Side-chain variants of a nanobody designed against a clostridial HicB-like antitoxin

Target, a HicB-like antitoxin domain-containing protein from Clostridia: MYKENYDFPAIIINHSSDDYEIRIYDFKEVTVYDDNLDDCYSAIQEALEGEIYKYICLNKEIPKATSIEEISLDYNQTVFNIKINTEEAIKKSKRLGVIVPKEL

Starting binder, a nanobody (VHH) of 119 residues: EVQLVESGGGLVQAGGSLRLSCAASGFTLSGVYVGWYRQAPGKQRVVVASIDQAGKTKYPDSVKGRFTISRDNAKNTVYLQMNSLKPEDTAVYYCAKIGLEGGTPRMHWGQGTQVTVSS

The site combined a helical face of the target (L37, D38, Y41 and S42), several strand residues (including I12, N14, Y20, Q77, T78 and F80), and loops at S17 and from L73 to N76. All structures and binding outcomes described here were computed, not measured. Residues are numbered sequentially along each chain, not by an antibody scheme.

In the starting model, binder Y33 of CDR1, S50 and K58 of CDR2, and framework residues V47 and P60 gathered around the target loop bearing Y75. Other framework residues met target N14, S16 and S17, while CDR3 lay across target I12, Y20, D38, Y41, T78 and F80. Each mutant was made from and compared with the incumbent, meaning the best design up to that point, which was initially the starting binder.

Carrying S50V, the binder was predicted to be impaired in binding relative to the incumbent. The CDR2 serine had formed a hydrogen bond to the backbone of target Y75, which the valine side chain cannot do. The mutant could not be placed reliably on the target, so the loss of that bond was only an inferred cause.

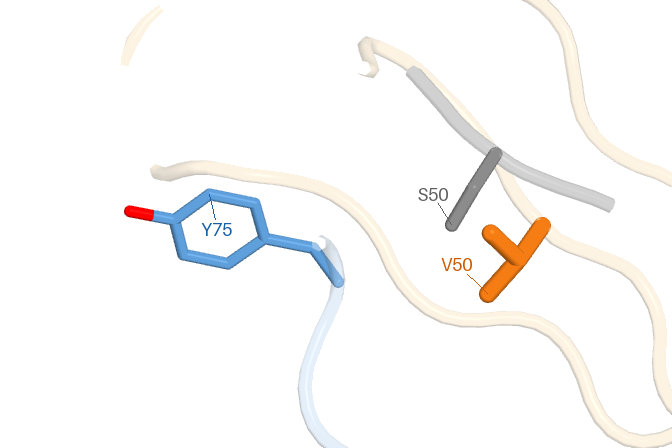
Binder change S50V beside target Y75, with the old side chain in gray, the new one in orange and the target in blue. Here and below, any dashes link polar atoms that lie close in one sampled model; the text follows the consensus of the predictions, so the two can differ.

With R106E in CDR3, the binder was predicted to bind worse than the incumbent. The arginine had formed a salt bridge with target D38. No dependable model of the new complex emerged, but glutamate would probably turn that attraction into repulsion between like charges.

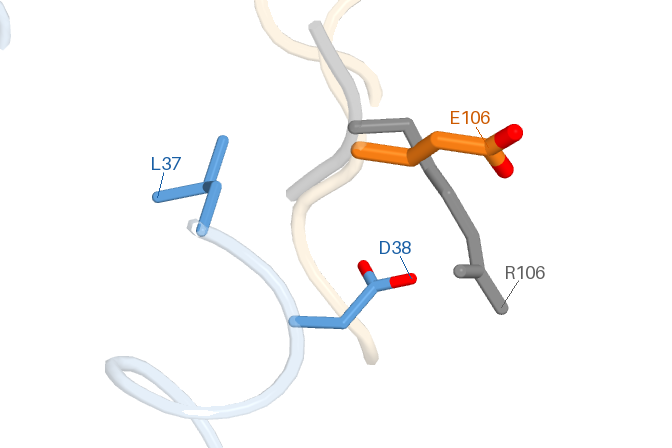
Binder change R106E with target L37 and D38.

For S50Y, the computed effect on binding was unfavorable. The bound arrangement was uncertain, leaving the new contacts unknown. Tyrosine retains a hydroxyl but holds it at the far end of a ring, probably too far out to replace the serine's bond to the backbone of target Y75.

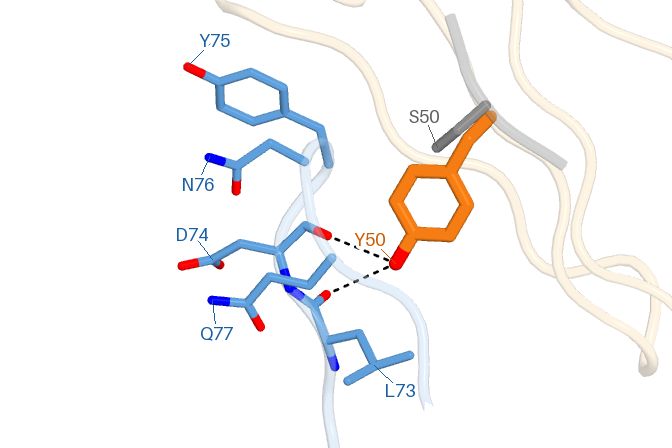
Binder change S50Y with target residues L73 through Q77.

The S50L change hurt predicted binding and likewise gave no trustworthy placement. Valine, tyrosine and leucine are all larger than serine, and none offers a hydroxyl close to the main chain. Together they suggested that the approach to target Y75 suited a small polar residue.

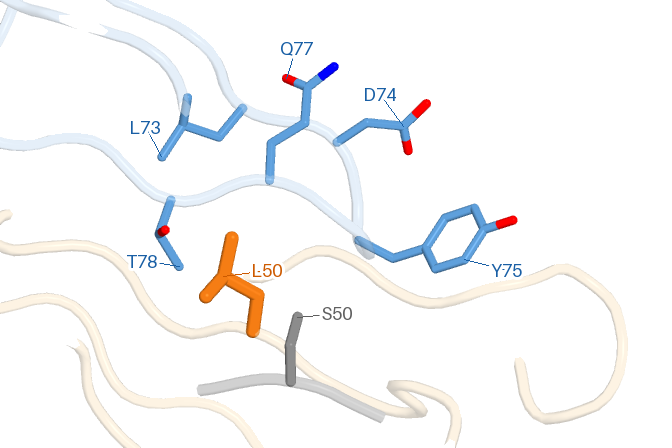
Binder change S50L with target L73, D74, Y75, Q77 and T78.

Y33W in the binder was expected to raise affinity for the target greatly, and this mutant became the incumbent. The CDR1 tyrosine had hydrogen-bonded to the backbone of target Y75 and rested against T78. Tryptophan kept the T78 contact but bonded to the backbone of target Q77. Elsewhere, binder I98 reached target L37, and the backbone of binder G103 lost its bond to target Y41. The indole plausibly suited this strand because it combines a broad packing surface with a differently placed hydrogen-bond donor.

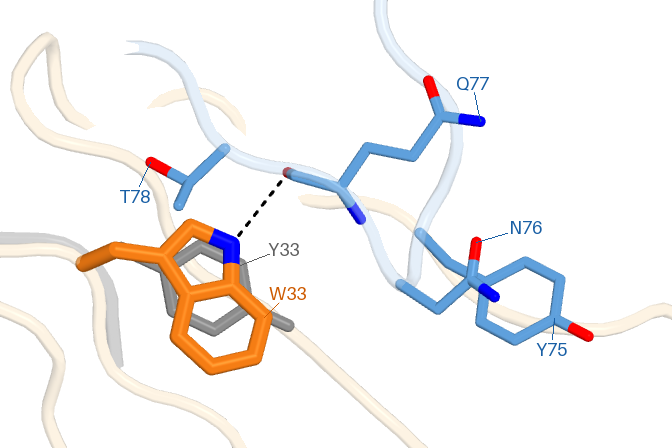
Binder change Y33W with target Y75, N76, Q77 and T78.

Our calculations indicated that A54F was roughly neutral toward complex formation, and it was not carried forward. The CDR2 alanine had made no persistent contact, whereas phenylalanine lay against target I68. An added hydrophobic contact outside the main site was thus not enough to improve the prediction.

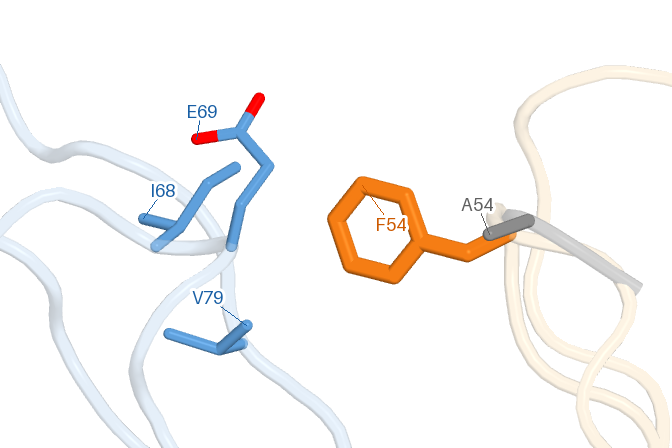
Binder change A54F with target I68, E69 and V79.

Carrying M107E, the binder was essentially unchanged in predicted binding, so methionine was retained. This CDR3 residue had packed against target Y20. Glutamate kept that contact, added a hydrogen bond to Y20 and reached target L37, while binder Q44 gained a bond to target S16. The cost of partly burying a charge may have offset these gains.

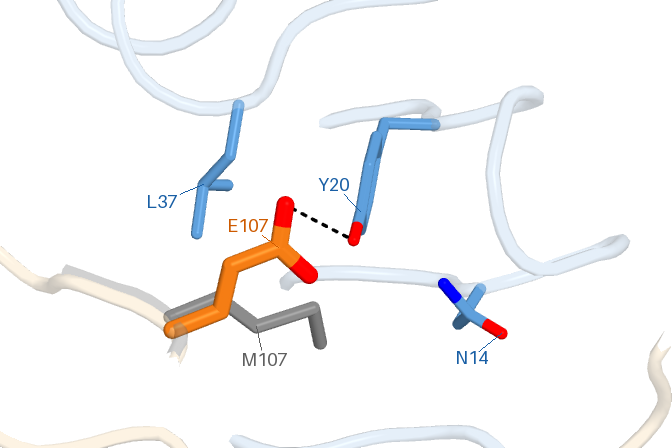
Binder change M107E with target N14, Y20 and L37.

With G99A, the binder was predicted to bind much like the incumbent, which stayed in place. The CDR3 glycine had only grazed target F80, and alanine made no lasting contact. Hydrogen bonds appeared from binder Q44 to target S16 and from the binder G103 backbone to target Y41, while binder I98 lost touch with target L37. These shifts brought no evident net benefit.

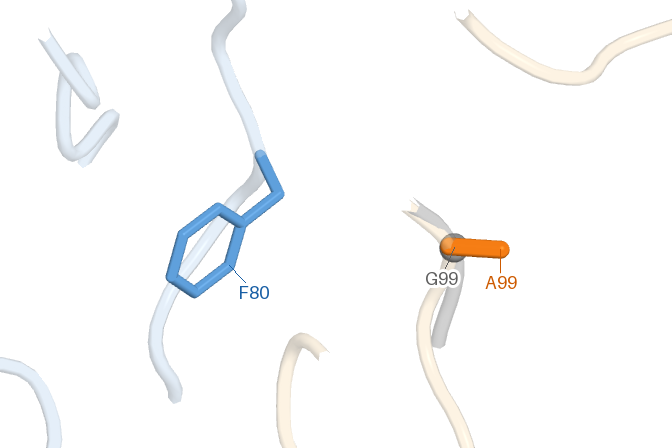
Binder change G99A with target F80.

For Y59F, the computed effect was about neutral, and the change was not kept. Either ring at this CDR2 position made only glancing contact with target Y75, suggesting that the binder's hydroxyl contributed little to the interface.

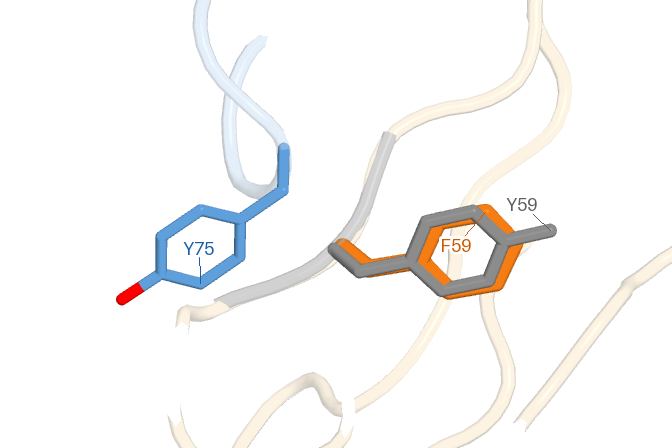
Binder change Y59F with target Y75.

The W33H change severely hurt predicted binding. Tryptophan had bonded to the backbone of target Q77 and packed against T78, whereas the histidine mutant had no reliable bound structure. Histidine also carries a ring NH, but its smaller ring probably could not supply the same reach and packing surface.

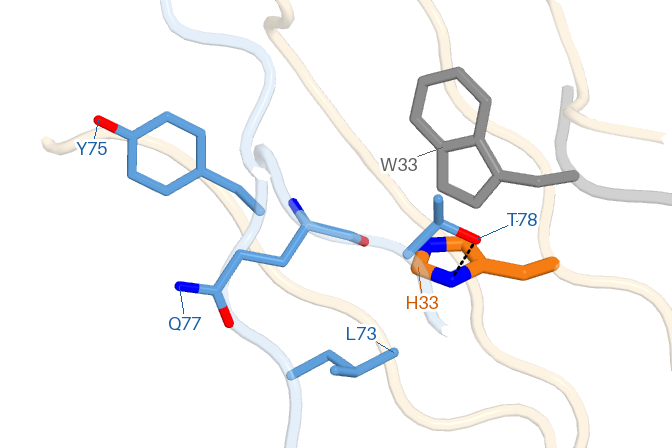
Binder change W33H with target L73, Y75, Q77 and T78.

G99L in the binder was expected to lower affinity sharply. Leucine found no stable partner where glycine had brushed target F80. The surrounding contacts shifted as they had with alanine, but a hydrogen bond from binder Q53 to target T78 was also lost. That difference did not clearly explain so large a drop. Since alanine was tolerated, the greater bulk of leucine may have strained CDR3.

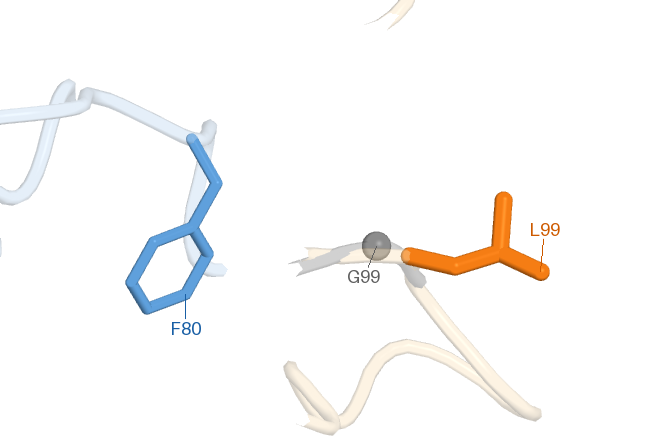
Binder change G99L with target F80.

Our calculations indicated that S50M disfavored complex formation. Methionine gave up the serine's bond to the backbone of target Y75 and only skimmed that residue. Binder W33 lost its bond to target Q77 and came against target L73 and F80. Binder Y37 no longer packed against target N14, and binder Q53 lost its bond to target T78, although binder G103 regained its bond to target Y41. A larger residue at position 50 thus appeared to disturb its neighbors as well, consistent with the earlier substitutions there.

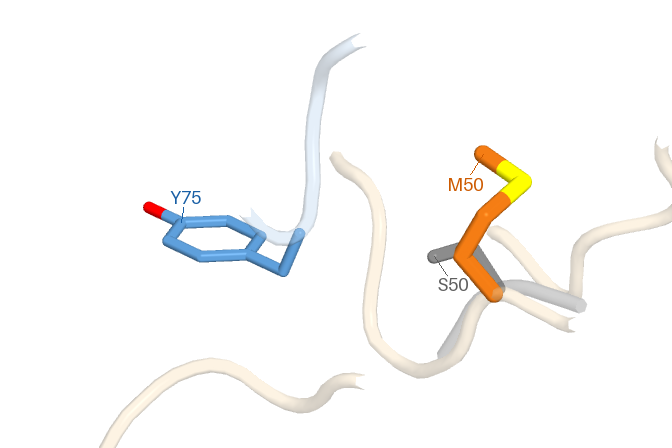
Binder change S50M with target Y75.

Carrying W33N, the binder was predicted to be strongly impaired relative to the incumbent. Its position on the target could not be established. Asparagine can donate a hydrogen bond, but it is short and lacks the aromatic face that tryptophan had laid against target T78. As with histidine, a donor alone seemed insufficient.

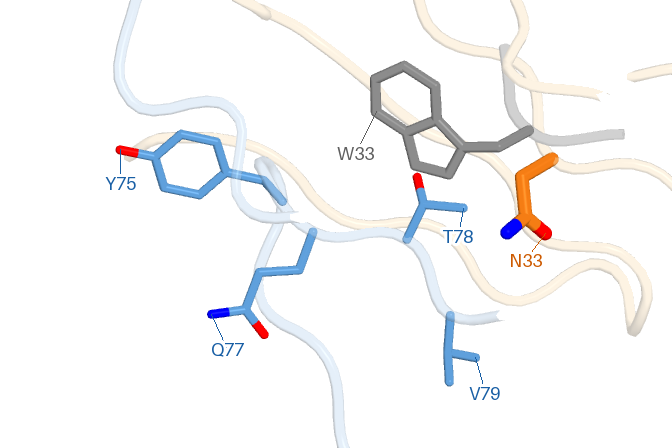
Binder change W33N with target Y75, Q77, T78 and V79.

With M107I, the binder was predicted to bind better than the incumbent, and the change was carried forward alongside Y33W. Isoleucine preserved the methionine's contact with target Y20 and also packed against target L37, which binder I98 ceased to touch. A branched, less flexible hydrocarbon may have fitted this patch at little conformational cost. Glutamate had reached the same target residues without benefit, which suggested that nonpolar character mattered.

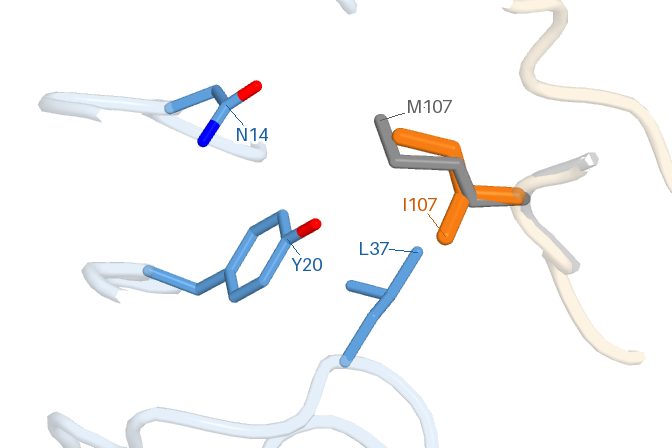
Binder change M107I with target N14, Y20 and L37.

For the reversion W33Y, the computed effect was strongly unfavorable. Tyrosine still rested on target T78, but its hydrogen bond returned from the backbone of target Q77 to that of Y75. The predicted advantage of tryptophan therefore held with either methionine or isoleucine at binder position 107.

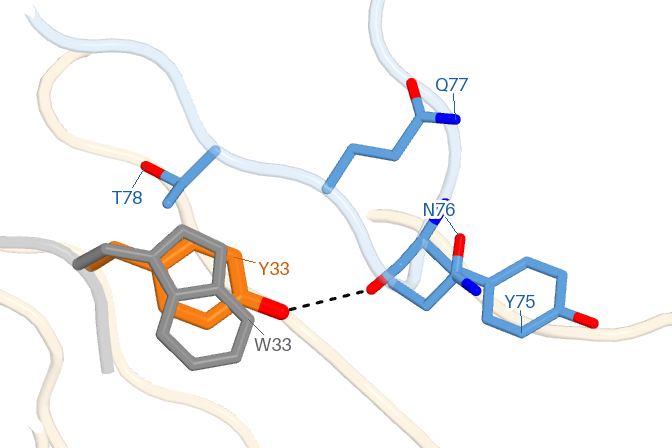
Binder change W33Y with target Y75, N76, Q77 and T78.

The T104R change helped predicted binding and joined Y33W/M107I in the incumbent. The CDR3 threonine had simply leaned on target Y41. Arginine maintained that packing, formed a salt bridge with target D38, and hydrogen-bonded to the D38 backbone and to target S42. A bond from binder Q53 to the backbone of target V79 was lost. Arginine probably suited this helix because its long stem could lie along the aromatic ring while its charged tip reached the acidic and polar groups nearby.

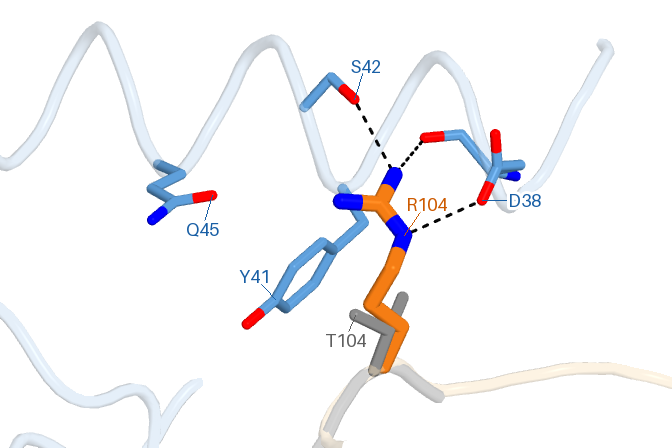
Binder change T104R with target D38, Y41, S42 and Q45.

I107T in the binder was expected to lower affinity. In the new incumbent, isoleucine packed against target L37, though no longer steadily against Y20. Threonine lost the L37 contact and formed a hydrogen bond to target Y20. It shares isoleucine's branching but offers less nonpolar surface, a shortfall that the new bond apparently did not cover.

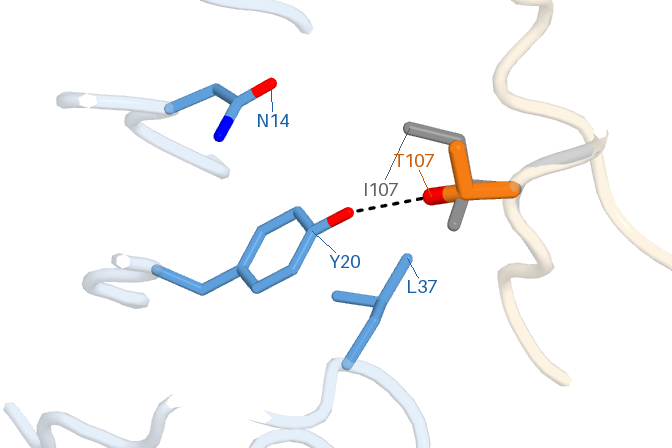
Binder change I107T with target N14, Y20 and L37.

Our calculations indicated that I107D disfavored complex formation. Aspartate kept the contact with target L37 and bonded to target Y20, while binder I98 returned to L37 and binder Q53 regained its bond to the backbone of target V79. These added contacts did not account for the decline, which may have reflected the cost of stripping water from a carboxylate. Glutamate, threonine and aspartate had all bonded to Y20, and none had improved on the nonpolar residue it replaced.

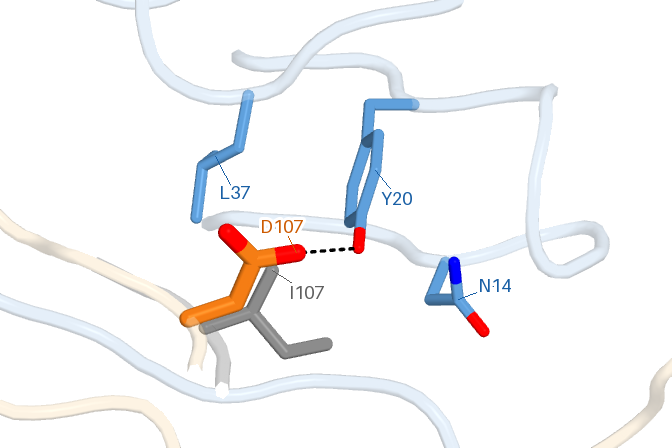
Binder change I107D with target N14, Y20 and L37.

The best design overall was Y33W/T104R/M107I. It was predicted to bind far better than the starting nanobody, and its interface was modelled with confidence.

Final binder sequence: EVQLVESGGGLVQAGGSLRLSCAASGFTLSGVWVGWYRQAPGKQRVVVASIDQAGKTKYPDSVKGRFTISRDNAKNTVYLQMNSLKPEDTAVYYCAKIGLEGGRPRIHWGQGTQVTVSS

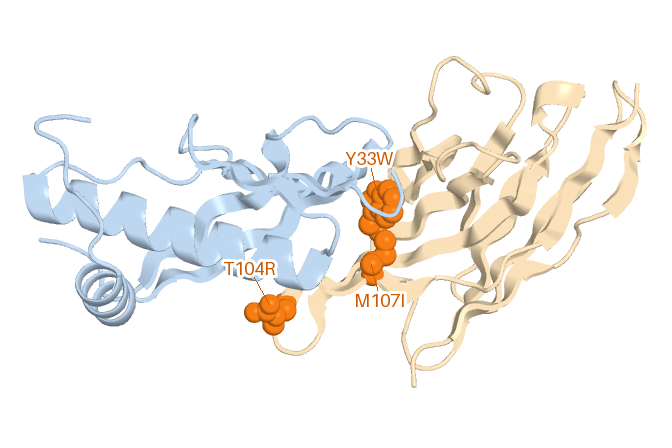
The whole final complex, with the target in pale blue, the binder in pale orange and the changed binder side chains W33, R104 and I107 as orange spheres.

Taken together, the predictions favored a binder that engaged both the target backbone around Y75 and Q77 and the helix around D38. The backbone region was best served by tryptophan at binder position 33, bonding to target Q77 and covering T78, and by a small hydroxyl-bearing serine at position 50, bonding to target Y75. The helix favored arginines at binder positions 104 and 106, paired with target D38, and a nonpolar isoleucine at 107 against target L37. In the model, binder I98, L100 and P105 covered the patch around target F80, binder V47, K58 and P60 flanked target Y75, and binder Y37, Q44, R45 and W109 met the target stretch from N14 to S17, although none of these positions was varied.

The predictions argued against smaller side chains at binder position 33, larger ones at 50, leucine-sized bulk at 99, a negative charge at 106, and short polar or acidic replacements for isoleucine at 107. Phenylalanine at 54 or 59 and alanine at 99 were tolerated but offered no predicted gain.